Nanobody edits against a bacterial peptidase A2 domain-containing protein

Target, a bacterial peptidase A2 domain-containing protein (possibly one domain of it): MKIQLRDSLPYVTASLTYQGQQLAFGNILLDTGSGGVIFAVDRVLAIGLTYEPDDMVHRIRGVGGAEFVFTKQIDCLAMGELRVNDFQIEIGAMDYGFEIDGIIGMDFLVQVGAIIDLAKLEMYPASK

Starting nanobody, numbered sequentially along its chain: EVQLVESGGGLVQPGGSLTLSCAASGFTISSDIMAWYRQAPGKKRELVAAISKSDTLYYMDSVKGRFTISRDNAKNSVYLQMNSLRAEDTAVYYCARYDAKILVLNSWGQGTLVTVSS

Predicted starting complex, target first:
């Protein structure tokens, strides 16, 4: 799949499926410096992904300091040929002063066996 | 001091319409996700519709095209326009607040009863 540079940062499109509802998000930052996947609560509301009483809430440290997130298991997270089912993500306000739908971090990238080709600005699964 | 007060429920025939209102006090709705839930007798409370601070909308499948959530930030109020009502829409409807800073549901109204009966 293609990686788009915006302000010298790598952006990708990811598809998220939650309880049978699917939506693609185009403002996803590819961040190998992040340990996990986080999505913006304002964006994922469109597929019914919001806080419920049984959800775990905890604090994470990010760009603007600490923020609260809740954890959800989603049906599928996909980026072109890279796909994972029954995956846990974090949801937060992500109120950073610029448009962002989410961050793809190392937990997803390692699990799908991603190769990031910066010379071609592409990402694809390893041949294993 | 946070309060959510629902109104507008009542008895209506199938195919009819109702507008539910939720007046909020003690906080500003423009910064939060606001939602309508409903609970029918013997069933779990379910999310019906929600609106985020950026006007992202959610509707459960069975109400899409029939219900419309909206808000009026100047009146600090949230609305649910319910059209083409069906018997299965009979429930107590609750207004709810998600505090965007801590991302938890932390406030409910007392509920307003909607009965759809022929």
């Amino acid at each position: 799949m293609k990686i788009q540079l915006r302000d010298s940062l790598p952006y990708v499109t990811a598809s998220l499926t939650y309880q049978g509802q699917q939506l693609a998000f185009g403002n996803i930052l590819l961040d190998t410096g992040s340990g996990g996947v986080i999505f913006a609560v304002d964006r994922v509301l469109a597929i019914g992904l919001t806080y419920e009483p049984d959800d775990m809430v905890h604090r994470i440290r990010g760009v603007g300091g600490a923020e609260f997130v809740f954890t959800k298991q989603i049906d599928c997270l996909a980026m072109g040929e890279l796909r994972v089912n029954d995956f846990q993500i974090e949801i937060g306000a992500m109120d950073y002063g610029f448009e962002i739908d989410g961050i793809i971090g190392m937990d997803f990238l390692v699990q799908v066996g991603a190769i990031i080709d910066l010379a071609k600005l592409e990402m694809y699964p390893a041949s294993k | 001091e946070v309060q959510l007060v629902e109104s507008g429920g009542g008895l209506v025939q199938p195919g009819g319409s109702l507008t539910l209102s939720c007046a909020a006090s003690g906080f500003t709705i423009s910064s939060d996700i606001m939602a309508w839930y409903r609970q029918a007798p013997g069933k779990k409370r379910e999310l019906v519709a929600a609106i985020s601070k950026s006007d992202t909308l959610y509707y459960m499948d069975s109400v899409k095209g029939r219900f419309t959530i909206s808000r009026d930030n100047a009146k600090n109020s949230v609305y649910l326009q319910m059209n083409s009502l069906r018997a299965e829409d009979t429930a107590v409807y609750y207004c709810a607040r998600y505090d965007a800073k801590i991302l938890v549901l932390n406030s409910w109204g007392q509920g307003t009863l909607v009965t759809v009966s022929s």

All structures and binding changes described here were computed predictions, not measurements.

1. Lys101→Ala + Leu103→Trp + Val104→Ile changed the binder's CDR3. Lys101 had grazed target Phe68, Leu103 had rested on target Phe70 and Gly92, and Val104 had lacked a steady partner. Predicted binding was essentially unchanged, so the starting design stayed. Trp103 spread onto more of the target, including Val41, Tyr51 and Phe68, and formed hydrogen bonds, so the contacts did not explain the lack of gain.

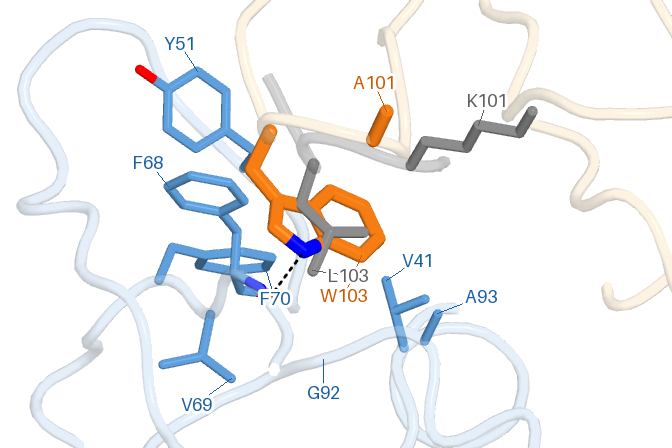
Binder Leu103→Trp + Lys101→Ala, with old side chains gray and new ones orange, beside target Tyr51, Phe68 and Phe70 in blue. Here and below, any dashes link polar atoms that lie close in one sampled model; a bond that most other predictions lack is treated as absent in the text.

2. In Thr56→Val + Leu103→Thr + Leu105→Pro, the CDR2 threonine had hydrogen-bonded to the backbone of target Asp42 and touched target Leu45 and Ala46. The CDR3 leucines had covered target Phe70, Gly92 and Tyr51. The set was computed to be unfavorable. The binder could not be placed reliably; a polar residue on an aromatic patch, or a backbone constraint at 105, may have been responsible.

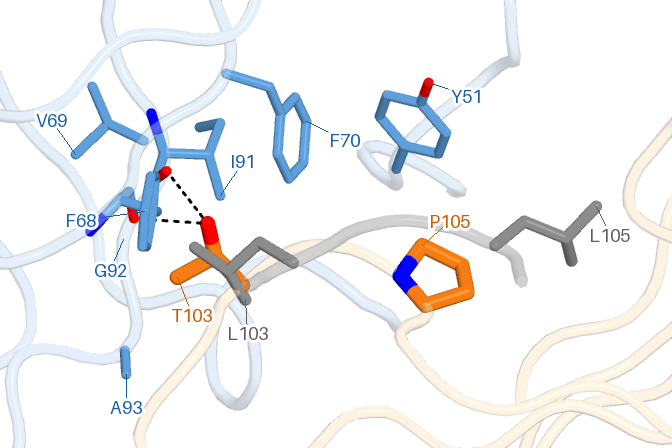
Binder Leu103→Thr + Leu105→Pro near target Tyr51, Phe70 and Gly92.

3. Ser54→Asn + Leu103→Ile altered a CDR2 serine that skimmed target Asp42 and the leucine on target Phe70 and Gly92. There was no clear predicted gain or loss, and neither edit was kept. Asn54 remained peripheral, while Ile103 retained target Phe70, suggesting that a similar hydrophobic side chain could serve.

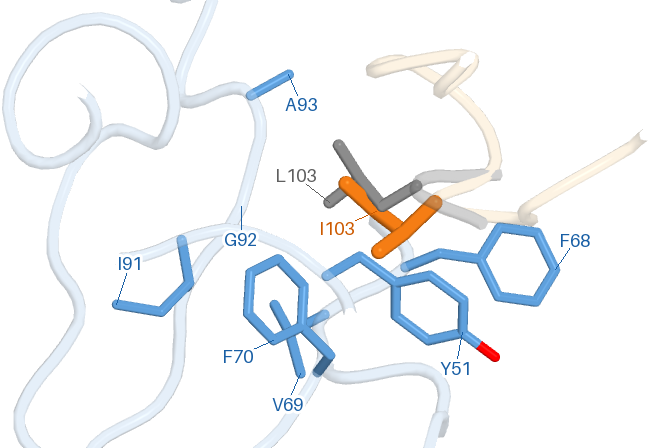
Binder Leu103→Ile beside target Phe70 and Gly92.

4. Thr56→Val + Leu57→Ile removed the CDR2 hydroxyl bonded to target Asp42 and reshaped a neighbor that brushed target Ala46. The pair was computed to be neutral and was set aside. Val56 lost the hydrogen bond but still lay against target Leu45 and Ala46, and Ile57 stayed marginal. The bond seemed dispensable here, which pointed toward the CDR3 edits as the problem in trial 2.

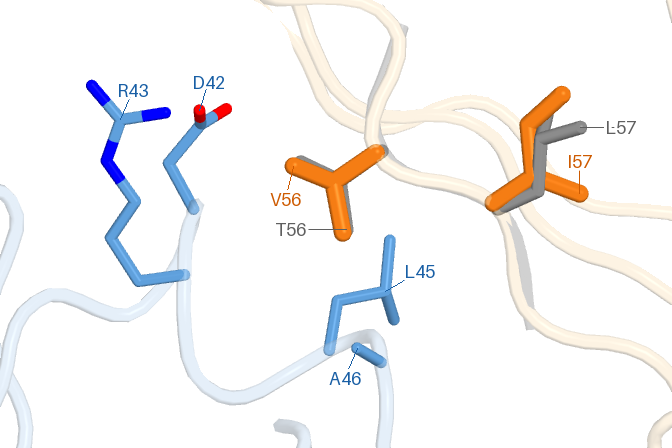
Binder Thr56→Val + Leu57→Ile beside target Asp42, Leu45 and Ala46.

5. Thr56→Arg + Ile102→Phe enlarged the threonine on the target's Asp42–Ala46 helical stretch and a CDR3 residue on target Phe68. A predicted loss followed. No dependable binding geometry emerged, leaving crowding at either site as only a possible cause.

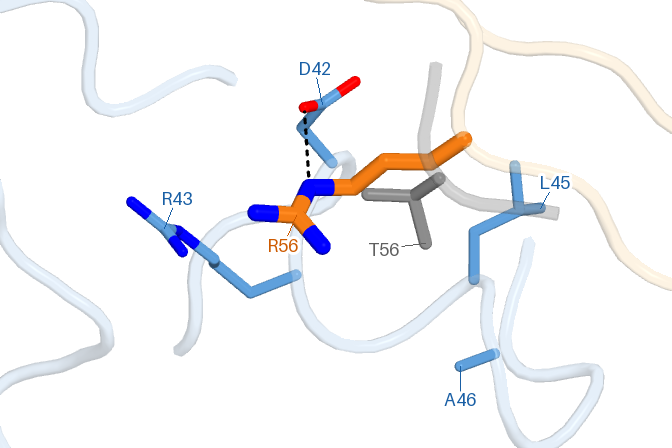
Binder Thr56→Arg with target Asp42, Arg43, Leu45 and Ala46.

6. Thr56→Ala + Tyr58→Ile shrank the same threonine and a CDR2 tyrosine that had lain across target Leu45, Ile47 and Gly48. This was computed to be unfavorable. The binder's placement was uncertain, but smaller side chains plausibly covered less of the target helix.

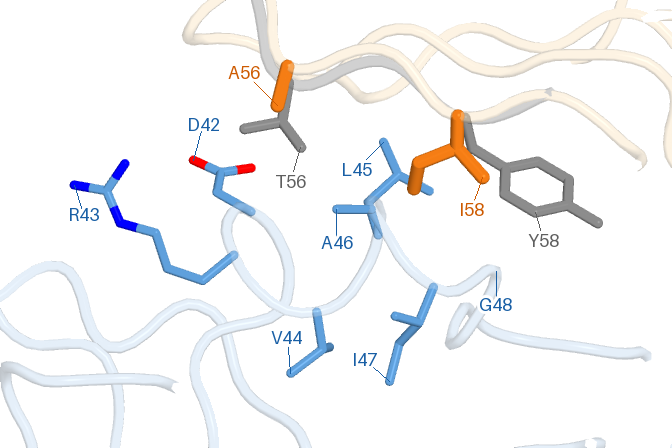
Binder Thr56→Ala + Tyr58→Ile, overlaid on the earlier design's pose, near target Asp42, Leu45 and Gly48.

7. Ala50→Met + Tyr58→His replaced two CDR2 residues that both touched target Leu45. The result was a predicted loss, and the starting design still stood. Without a trustworthy model of the complex, crowding by methionine could not be distinguished from poorer packing by histidine.

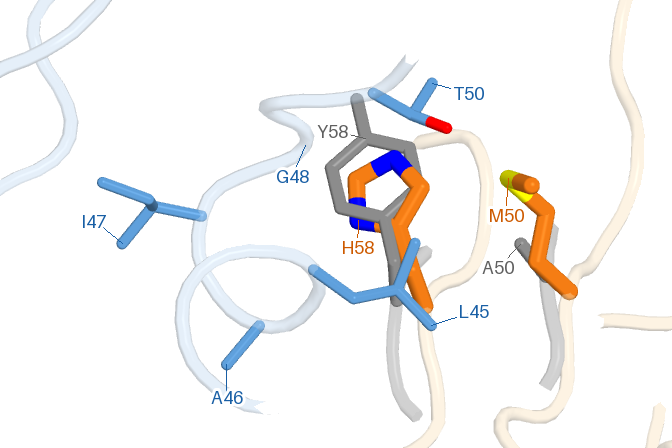
Binder Ala50→Met + Tyr58→His around target Leu45, Ile47 and Gly48.

8. Before Lys53→Arg + Tyr98→His, the CDR2 lysine had touched target Asp42 and formed a salt bridge with target Asp95. The CDR3 tyrosine had leaned on target Tyr51 and hydrogen-bonded to its backbone. A large predicted gain made this the best design so far. Arg53 formed salt bridges with both aspartates and added a backbone hydrogen bond to target Asp42, whereas His98 only grazed target Thr50 and Tyr51. Arginine's broad, charged guanidinium group probably suited the acidic pair, although the edits were not tested separately.

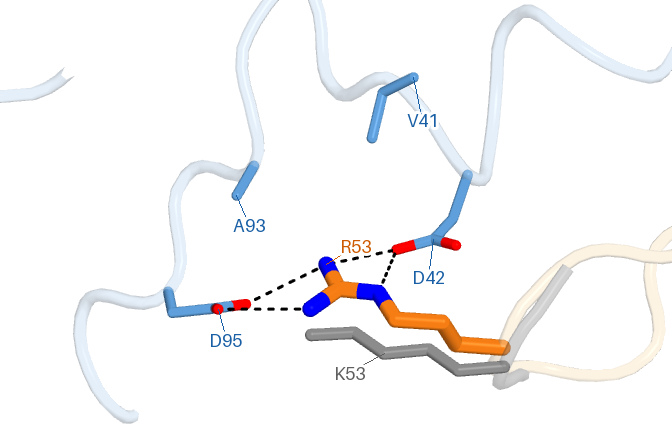
Binder Lys53→Arg with target Asp42, Ala93 and Asp95.

9. Ala100→Val + Ile102→Asn changed CDR3 residues that by then made only faint contacts, the alanine with target Val41 and Ala93, the isoleucine with target Val57 and Phe68. The pair was computed to be favorable and was carried forward. Val100 settled against target Val41, Asn102 skimmed target Phe68, and binder Leu103 gained packing with target Tyr51 and Val57. Together the edits may have seated the loop more snugly.

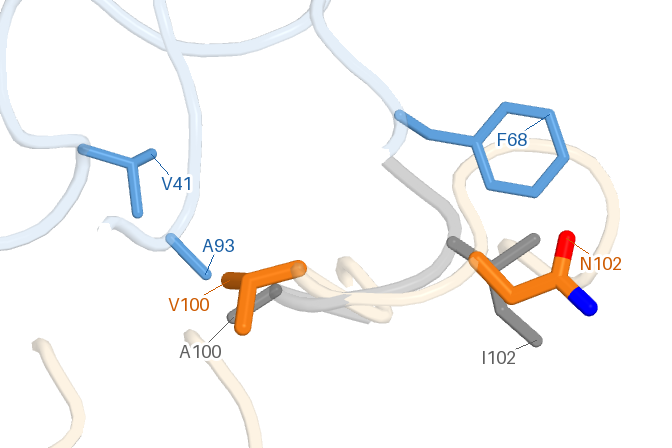
Binder Ala100→Val + Ile102→Asn near target Val41, Phe68 and Ala93.

10. Ser52→Leu + Ser54→Thr enlarged two CDR2 serines, the first pressed against target Asp42 and the second just reaching it. The predicted loss was large. No reliable contacts could be read, but leucine may have been too bulky for the close approach at 52.

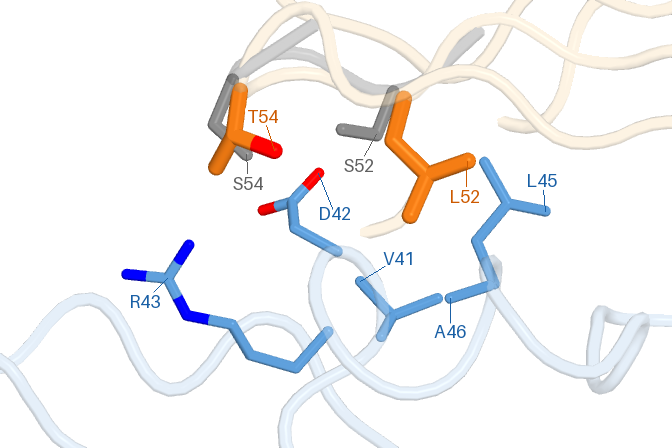
Binder Ser52→Leu + Ser54→Thr, superimposed on the earlier design's pose, near target Asp42, Arg43 and Leu45.

11. Ser30→Asn + Ile33→Val + Asn106→Ser spanned two loops. In CDR1, Ser30 had no consistent partner and Ile33 touched target Val41 and Leu45; in CDR3, Asn106 brushed target Tyr51. The combination was computed to be unfavorable. Ser106 met target Tyr51 and binder Thr56 gained target Leu45, but Val33 made only glancing contacts, and binder His98 lost a hydrogen bond and packing it had acquired with target Thr50. Those losses perhaps outweighed the additions.

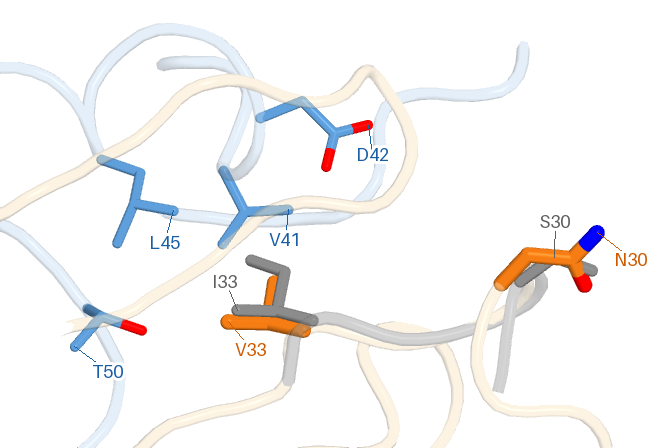
Binder Ile33→Val + Ser30→Asn with target Val41, Leu45 and Thr50.

12. Ser52→Lys + Ser54→Phe again replaced the serines beside target Asp42. It brought a large predicted loss, with no well-defined complex. Despite a charge complementary to aspartate, lysine may have lacked room at 52, as suspected for leucine, though Phe54 could also have contributed.

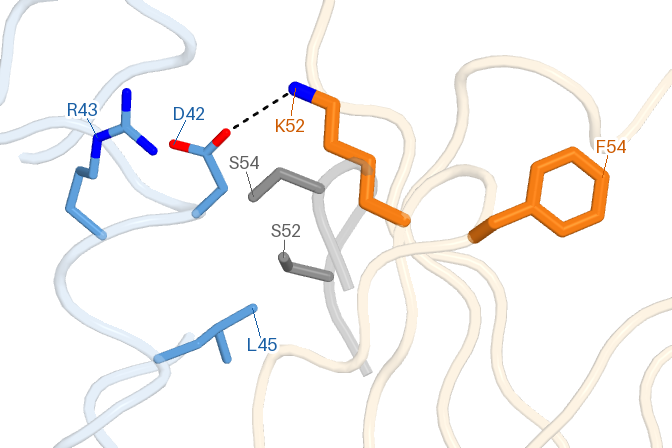
Binder Ser52→Lys + Ser54→Phe beside target Asp42, Arg43 and Leu45.

13. Arg53→Tyr + Thr56→Leu replaced the arginine that bridged target Asp42 and Asp95 and bonded to the backbone of target Ala93, along with the threonine on target Asp42 and Ala46. This was computed to be strongly unfavorable. Both new residues simply lay against target Asp42. Binder Ser54 gained a hydrogen bond to that aspartate and framework Trp108 reached target Pro53, apparently too little to offset the missing salt bridges and backbone bonds.

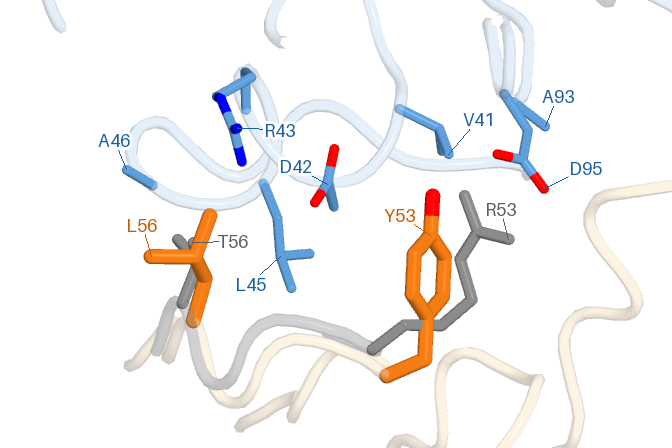
Binder Arg53→Tyr + Thr56→Leu with target Asp42, Ala46, Ala93 and Asp95.

14. Ile33→Val + Ser54→Ile shortened the CDR1 residue on target Val41 and Leu45 and enlarged the serine at the edge of target Asp42. With a predicted gain, it became the best design so far. Val33 kept target Leu45, while Ile54 lay along target Asp42 and Arg43. That added packing was a plausible cause, though not isolated. Position 54 evidently had room, strengthening the suspicion about 52 in trials 10 and 12.

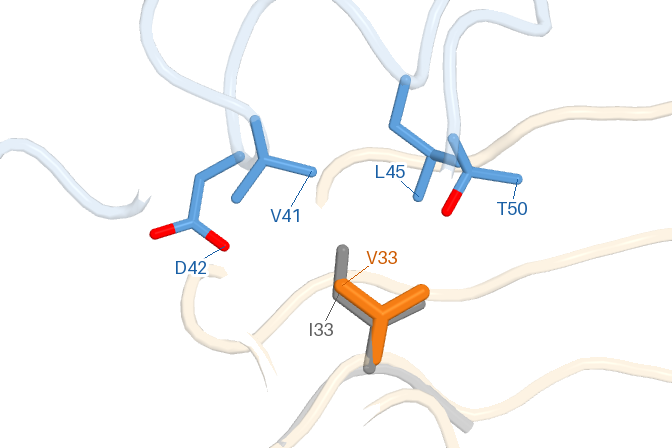
Binder Ile33→Val near target Val41 and Leu45.

15. Lys101→Arg + Leu103→Pro + Asn106→Ser all fell in CDR3. Lys101 had paired with target Asp95, and Asn106 had touched target Tyr51. Leu103 had covered target Val57, Phe68, Val69 and Phe70, with a backbone hydrogen bond to target Tyr51. The set was computed to be favorable and was kept. Arg101 and Ser106 preserved their predecessors' contacts, and Pro103 sat against target Tyr51, Val57 and Phe70 without the hydrogen bond. Binder Thr56, Asn102 and Val104 gained packing with target Leu45, Phe68 and Val57, respectively, while binder His98 lost its bond to target Thr50. A stiffer, better-seated loop may have helped, but no single edit could be credited.

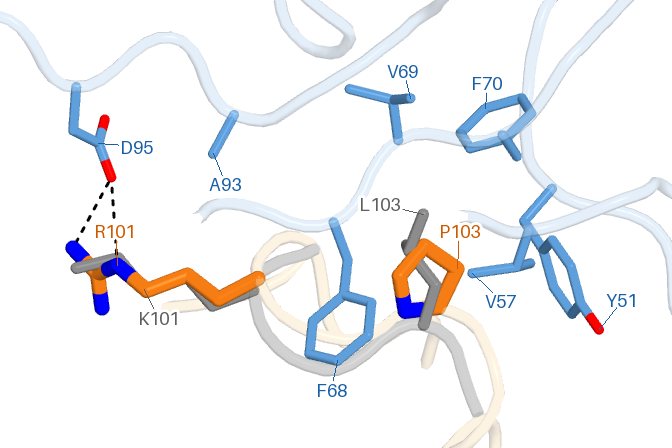
Binder Leu103→Pro + Lys101→Arg with target Tyr51, Val57, Phe70 and Asp95.

16. Ile51→Trp + Arg53→Tyr changed a CDR2 residue that scarcely reached target Leu45 and the arginine between the target aspartates. A large predicted loss resulted. Trp51 stayed peripheral, and framework Leu47 met target Gly48. Tyr53 touched and hydrogen-bonded to target Asp42, but a neutral side chain was probably a poor substitute for the charged bridge.

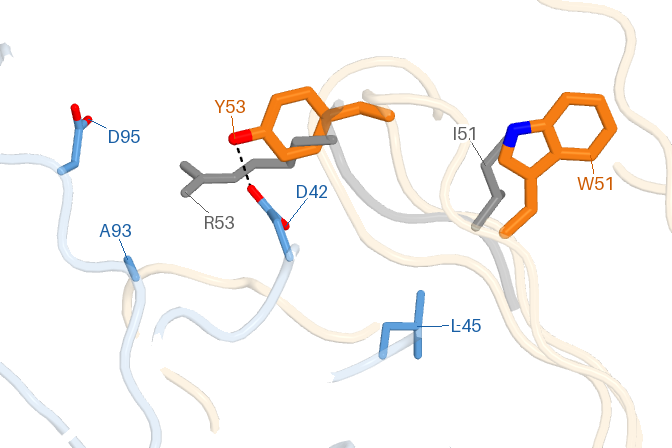
Binder Arg53→Tyr + Ile51→Trp near target Asp42, Leu45 and Asp95.

17. Arg53→Trp + Arg101→Met replaced both arginines paired with target Asp95, the first also engaging target Asp42 and Ala93. The pair was computed to be highly unfavorable. Trp53 rested on target Val41 and Asp42, and Met101 only skimmed target Phe68 and Ala93. Binder Ser52, Ile54 and Tyr58 lost helix contacts, although binder Leu47 and His98 gained contacts nearby. Losing the positive charges likely left the acidic patch unmatched and loosened CDR2.

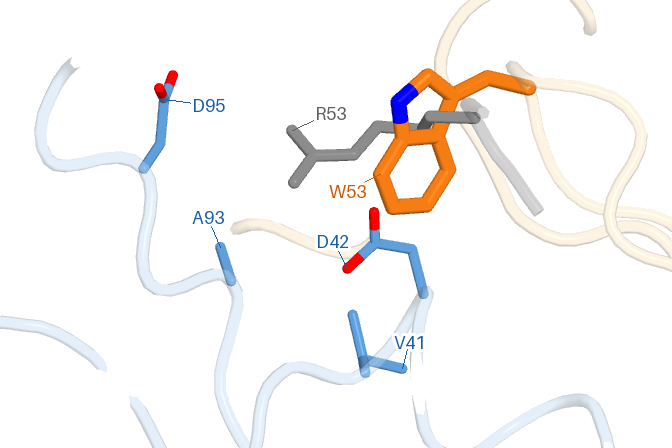
Binder Arg53→Trp with target Val41, Asp42 and Asp95.

The best design overall combined the edits of trials 8, 9, 14 and 15, giving a confidently modelled interface and a large predicted gain over the start: EVQLVESGGGLVQPGGSLTLSCAASGFTISSDVMAWYRQAPGKKRELVAAISRIDTLYYMDSVKGRFTISRDNAKNSVYLQMNSLRAEDTAVYYCARHDVRNPVLSSWGQGTLVTVSS

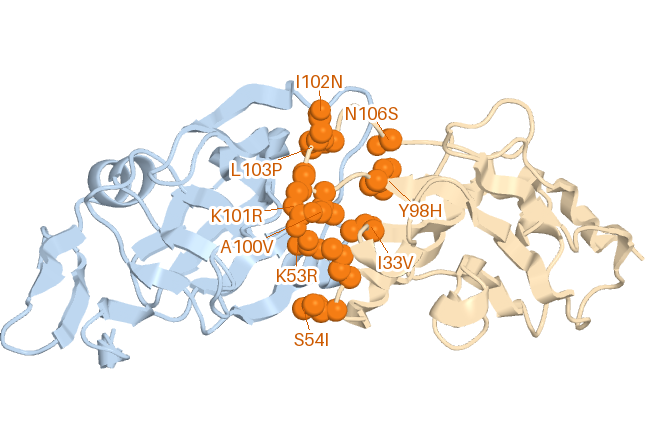
The whole final complex, with the target pale blue, the binder pale orange and side chains that differ from the start as orange spheres.

The predictions favored arginine at binder position 53, spanning target Asp42 and Asp95, with another positive side chain at 101 beside Asp95. Along the target helix, the favored binder had small Ala50 and Ser52, threonine or similarly sized valine at 56, and Val33, Ile54 and Tyr58 for packing, much of this centered on target Leu45. In CDR3, compact nonpolar Val100 met target Val41 and Ala93, while Pro103 covered target Tyr51, Val57 and Phe70. Framework Tyr37, Asp61 and Trp108 added contacts with target Glu52, Gln21 and Pro53, respectively.

The predictions weighed most heavily against aromatic residues at binder position 53 and bulky ones at 52, and also against large side chains at 56 or replacing Tyr58. Each preference was inferred from combined edits, and extra contacts alone, as with Trp103, did not ensure a predicted gain.